Interviewer: The target is a MarR-type helix-turn-helix protein from Gammaproteobacteria: MKPSRSATGIILLQAKLAARMSRKISNHLSLHGVSLTEYLALHYIASAGQPEISRILLAENLEMSASGVTRLLAPMEKNNLVERTRNPRDARQSQVRLTGPGKQVYQEASVSFQDTANDMIGELPEETASALHAWFKQMLR

The starting binder is a nanobody: QVQLQESGGGLVQAGGSLRLSCAVSGIILSSYSFYWYRQAPGKQRELVAIIFSDGVTGYADSAKGRFTISRDNTKNTVYLQMDNLKPEDTAVYYCNAVKGDDEYWGQGTQVTVSS

Folding the sequences together gives this model.
């Protein structure tokens, strides 16, 4: 099959790959009671470099609107995966942190996510993996 | 630039202990979450332990009760204490640092547990 080198062709393949990954990953993540988007939220909260992350930064990481993040977090809070805290210096600003159960779910779901990713991607040569990583980082700037 | 260098692996008898170290440079240790992974020949890489940036830890079922992840911010080093080792713990162990979309890997250290 001839690969497309056009920008259009690359984006179409990426979109199809993303849909395939979402379907397979969601199947494995259901064992942990989280959607792919909920898992990504757990990931960005857990890896923020500090115990809490602002909802604004979380929205940026998830590529979602602020209202979208609010709707996402509501069921996660109800299920005791995350909790909101008020900024004592600005009562109108809220931050989000993982609960103890949220950290446990994230750790367990990360195993399932990694198993699925390994199954889908297989083994990449080091040169290819490095090039892809550099390309994605550049595109996400 | 960021470097993660694992050390402390080697050959050990079943029931023994090893302490792995991951020396870190180029980042502030307390800003990252750290993971230990292992990969046995012919098997997929698996998560063993995690330490979040706030110091809370988590473990895979295979590691609970035997392994302890910790860190020392003054030495810029993350540790994996492995006790009561079994032949099935034989693998290359990797240190992994994560903050948002940024991640870094070490080169790995071999642990071999003989019966």
């Amino acid at each position: 099959m001839k690969p497309s080198r056009s920008a259009t062709g690359i984006i179409l393949l990426q979109a199809k790959l993303a849909a395939r990954m979402s379907r397979k990953i969601s199947n494995h993540l259901s064992l942990h009671g989280v959607s792919l988007t909920e898992y990504l939220a757990l990931h960005y909260i857990a890896s923020a470099g500090q115990p809490e992350i602002s909802r604004i930064l979380l929205a940026e990481n998830l590529e979602m609107s602020a209202s979208g993040v609010t709707r996402l977090l509501a069921p996660m809070e109800k299920n005791n995966l995350v909790e909101r805290t008020r900024n004592p210096r600005d009562a109108r600003q809220s931050q989000v942190r993982l609960t103890g159960p949220g950290k446990q779910v994230y750790q367990e779901a990360s195993v399932s996510f990694q198993d699925t990713a390994n199954d889908m991607i297989g083994e990449l040569p080091e040169e290819t993996a490095s090039a892809l990583h550099a390309w994605f980082k550049q595109m996400l700037r | 630039q960021v470097q993660l260098q694992e050390s402390g692996g080697g050959l050990v008898q079943a029931g023994g202990s090893l302490r792995l170290s991951c020396a870190v440079s180029g980042i502030i240790l307390s800003s990252y979450s750290f993971y230990w992974y292992r990969q046995a020949p012919g098997k997929q890489r698996e998560l063993v332990a995690i330490i979040f940036s706030d110091g809370v830890t988590g473990y895979a079922d295979s590691a609970k009760g035997r392994f302890t992840i910790s860190r020392d911010n003054t030495k810029n080093t993350v540790y994996l204490q492995m006790d009561n080792l079994k032949p099935e713990d034989t693998a290359v162990y990797y240190c992994n640092a994560v903050k948002g979309d940024d991640e870094y890997w070490g080169q790995g250290t071999q642990v071999t547990v003989s019966s």

Where does it sit?

Designer: Mainly against the target's helical residues His43 to Ser47 and Lys103 to Gln114, and the loop around Gly49. Numbering is sequential along each chain, not by an antibody scheme. Every structure and binding outcome here is computed, and none is measured.

Interviewer: Each design modifies the best so far, the incumbent. Is F52T with S53L neutral for binding?

Designer: No, it's predicted to be highly detrimental. In the incumbent's CDR2, Phe52 lies against target Ala46, Lys103 and Tyr106, while Ser53 meets target Gly49. The variant can't be placed reliably. Losing the aromatic ring is a plausible cause, but neither change is isolated.

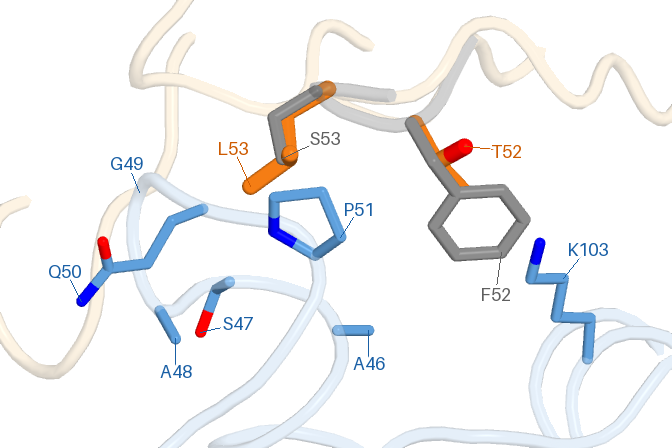
F52T and S53L near target Ala46, Gly49 and Lys103, with old side chains gray, new ones orange and target residues blue. Here and below, any dashes link polar atoms that lie close in one sampled model; the text counts only contacts that most of the models share.

Interviewer: Is the S30R variant tighter or looser than the incumbent?

Designer: Neither; predicted affinity is similar, so Ser30 stays. Either side chain at this CDR1 position only grazes target Gly49.

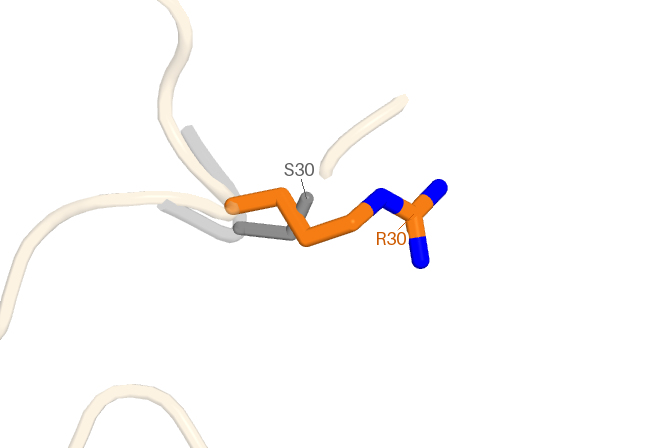
S30R, with no target residue close enough to draw.

Interviewer: True or false: D54Q with V98N strengthens binding.

Designer: False; predicted binding gets much weaker. Binder Asp54 rests on target Pro51 and forms a salt bridge with Lys103, whereas Val98 in CDR3 just brushes target His43 and Ser47. No dependable arrangement emerges for the variant. The lost charge may matter, though V98N could contribute.

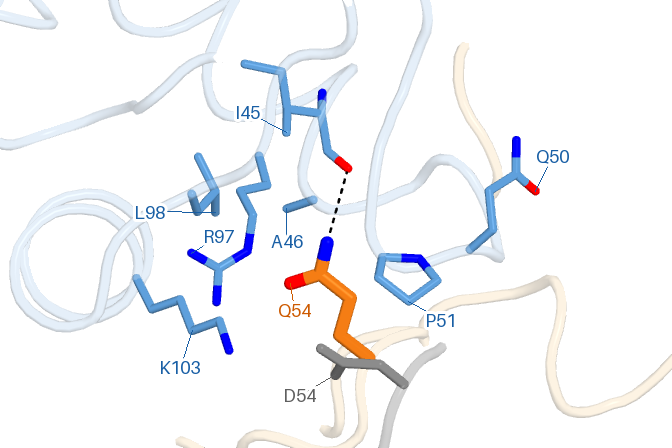
D54Q near target Pro51, Arg97 and Lys103.

Interviewer: Is binding worse or better with S31G?

Designer: Worse, by prediction. Ser31 in CDR1 hardly reaches target Gly49, and the variant's placement is uncertain, so contacts don't explain it. Glycine might make the loop too flexible.

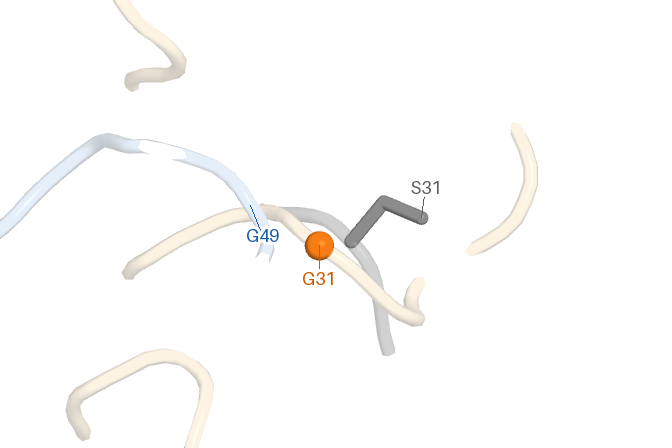
S31G near target Gly49.

Interviewer: Does S53N make the association less stable?

Designer: No, the modelled association becomes more stable, and this design is the new incumbent. Where serine leans on target Gly49, asparagine contacts target Gln50 and hydrogen-bonds to its backbone. The longer amide side chain probably reaches a partner that serine cannot.

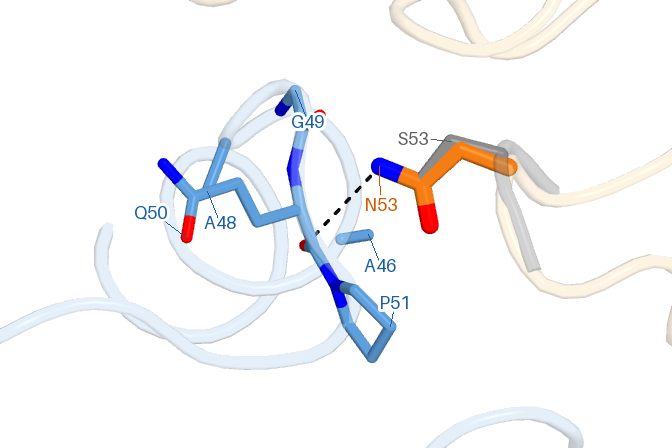
S53N beside target Gly49, Gln50 and Pro51.

Interviewer: Is V56D a neutral change?

Designer: No, it's predicted to be beneficial, and it carries forward. Val56 in CDR2 already touches target Lys103. Aspartate keeps that contact and adds a salt bridge, so the lysine now pairs with both binder Asp54 and Asp56, the likely source of the gain.

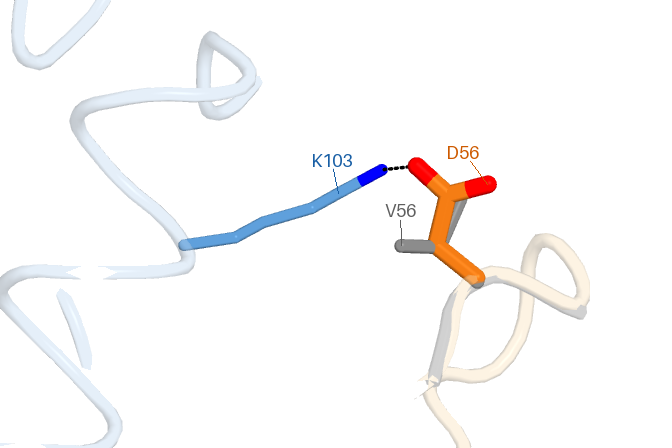
V56D beside target Lys103.

Interviewer: Does S31L with N53S give a tighter or looser binder?

Designer: Neither; computed affinity roughly matches the incumbent, which stays. Leu31 only skims target Gly49, where serine sits closer. Binder position 53 gives up its bond to target Gln50 and returns to Gly49. Elsewhere, binder Gln44 trades contact with target Asn118 for a hydrogen bond to Asp119, binder Ile50 gains target Gln107, and binder Lys99 leaves Gly49. These shifts may offset the lost bond.

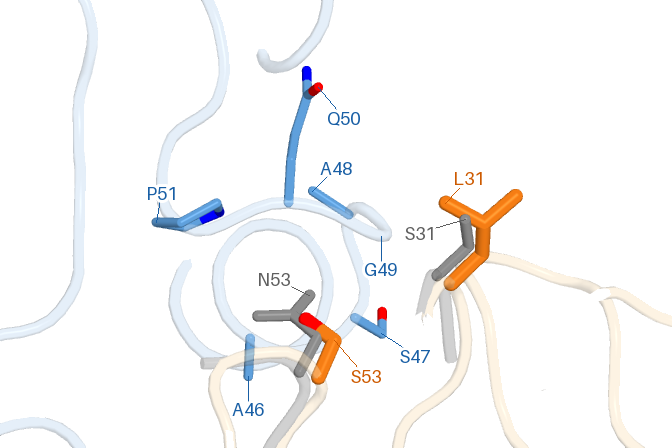
S31L and N53S near target Gly49 and Gln50.

Interviewer: True or false: Y59D strengthens binding.

Designer: False; predicted binding is essentially unchanged, so Tyr59 remains. This CDR2 position hydrogen-bonds to target Gln107 through its own backbone, which either residue can supply.

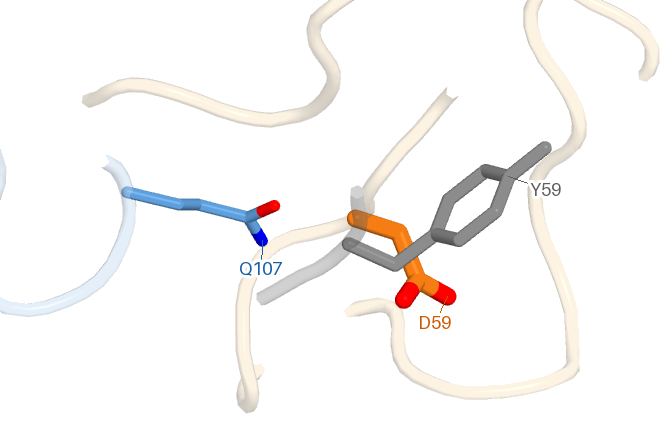
Y59D beside target Gln107.

Interviewer: Is binding worse or better with S33G?

Designer: Neither, in the prediction, and the incumbent stands. Ser33 in CDR1 hydrogen-bonds to the backbone of target Ala46, while glycine makes no lasting contact. That bond seems worth little, perhaps because it merely replaces bonds to water.

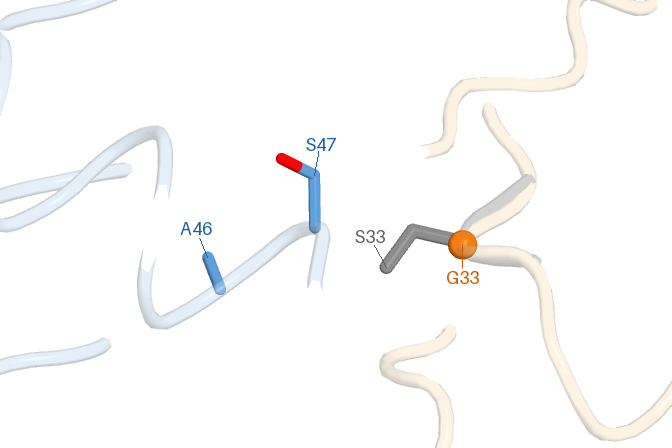
S33G near target Ala46 and Ser47.

Interviewer: Do S33V and Y35F together make the association less stable?

Designer: No, it's predicted to become far more stable, making this the incumbent. Val33 exchanges the bond to target Ala46 for packing against Ser47. Phe35 rests against target Tyr106, where tyrosine makes a hydrogen bond. Binder Leu47 and Ile50 gain contact with target Gln107, and Ile50 with Tyr106 too, while binder Gln44 and Arg45 release target Asn118 and Gln114, respectively. Nonpolar side chains may let the surfaces fit more snugly, but I can't credit either change alone.

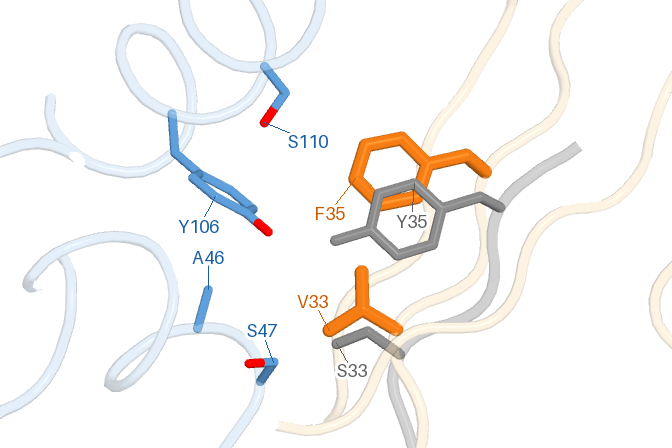
S33V and Y35F near target Ala46, Ser47 and Tyr106.

Interviewer: Is D101L neutral as far as binding goes?

Designer: Yes, it's predicted to be neutral, and it isn't kept. Asp101 in CDR3 touches and hydrogen-bonds to target Tyr44, and its backbone bonds to target Lys137. Leucine only brushes target Tyr44 and Leu140, so those bonds appear dispensable.

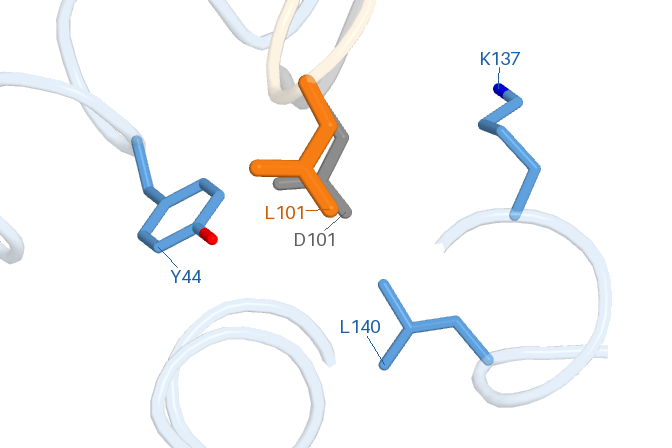
D101L near target Tyr44, Lys137 and Leu140.

Interviewer: With F35T and D101W, is the binder tighter or looser?

Designer: Neither; expected affinity is about the same, and the incumbent holds. Thr35 lacks phenylalanine's contact with target Tyr106, which binder Ile50 also loses. Trp101 drops aspartate's bonds and scarcely reaches target Tyr44 and Lys137. The contacts don't explain why these losses cost so little.

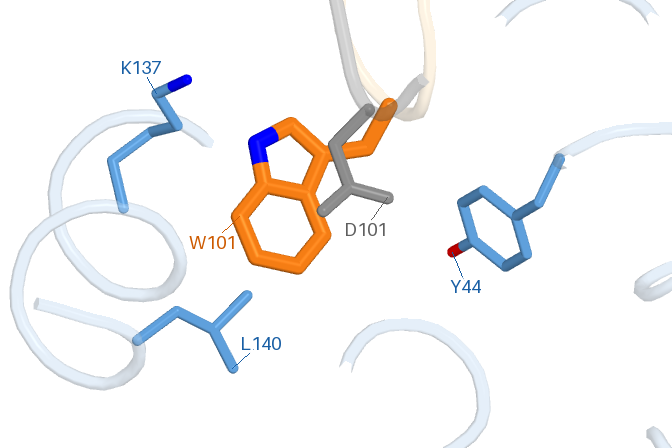
D101W near target Tyr44, Lys137 and Leu140.

Interviewer: True or false: D101N strengthens binding.

Designer: False; modelled binding hardly moves, so Asp101 stays. Asparagine preserves the hydrogen bond and packing with target Tyr44, though not the backbone bond to Lys137. A negative charge seems unnecessary here.

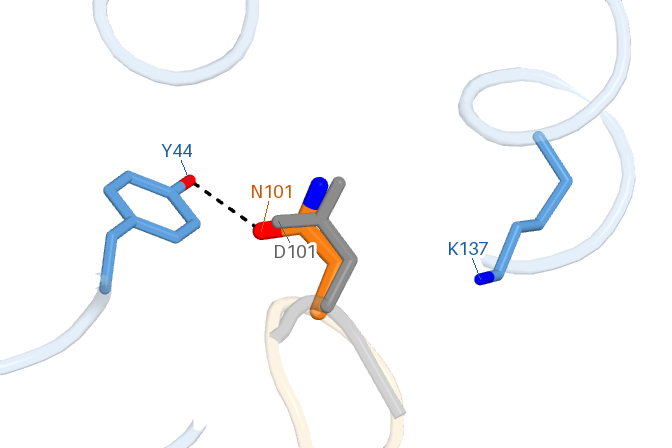
D101N near target Tyr44 and Lys137.

Interviewer: Is binding worse or better with D54K?

Designer: Predicted binding is worse. Lysine still lies against target Pro51, but the salt bridge to target Lys103 is gone. That loss, possibly with repulsion between the positive charges, is the likely reason.

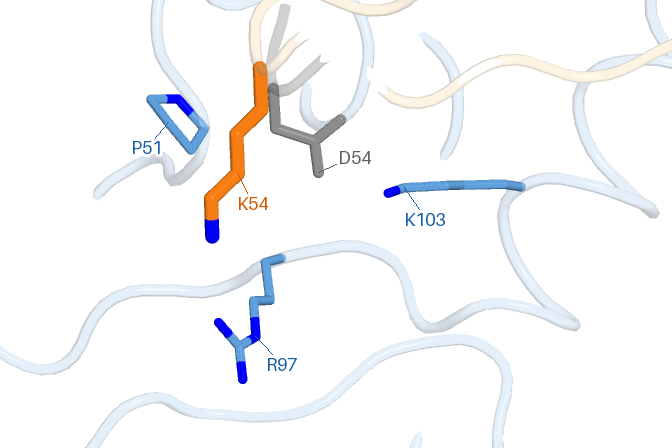
D54K near target Pro51, Arg97 and Lys103.

Interviewer: Does S31F with F52W make the association less stable?

Designer: Yes, computed stability falls. Phe31, like serine, only grazes target Gly49. Trp52 keeps phenylalanine's partners and adds target Leu98, but binder Phe35 and Ile50 lose target Tyr106, and binder Asn53 loses its bond to target Gln50. The larger ring may push its neighbours away, though S31F could share responsibility.

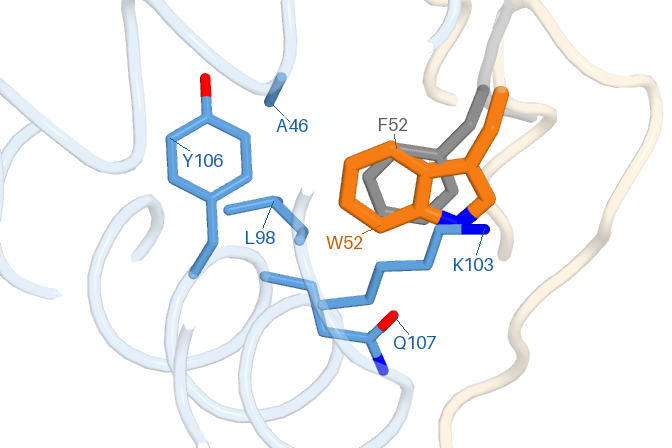
F52W among target Ala46, Leu98, Lys103 and Tyr106.

Interviewer: Which design is best overall?

Designer: The one carrying S33V, Y35F, S53N and V56D, predicted to bind far better than the start, with a confidently modelled interface: QVQLQESGGGLVQAGGSLRLSCAVSGIILSSYVFFWYRQAPGKQRELVAIIFNDGDTGYADSAKGRFTISRDNTKNTVYLQMDNLKPEDTAVYYCNAVKGDDEYWGQGTQVTVSS

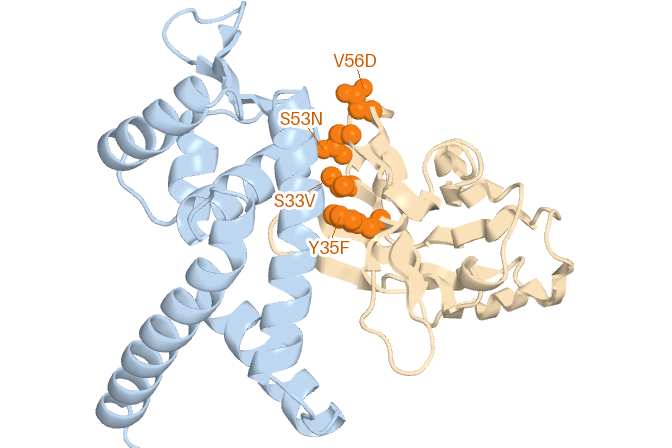
The final complex, with the target pale blue, the binder pale orange and side chains that differ from the start as orange spheres.

Interviewer: What does this target want from a binder?

Designer: The predictions favor acidic side chains at binder positions 54 and 56 around target Lys103, with Phe52 alongside, against target Ala46 and Tyr106. Asparagine at 53 helps, apparently by reaching the target loop's backbone, although serine does about as well when paired with Leu31. They also favor nonpolar Val33 and Phe35 together, facing target Ser47 and Tyr106, though threonine at 35 is tolerated alongside Trp101.

In CDR3, Gly100's backbone bonds to target His43 and Ser47, and Asp102 pairs with target Lys137, but no design varies either position. Binder positions 30, 59 and 101 accept the substitutions tried without gain. The predictions argue against lysine at 54 and glycine at 31 and, less certainly because those changes come in pairs, against neutralizing Asp54 or making Phe52 smaller or larger.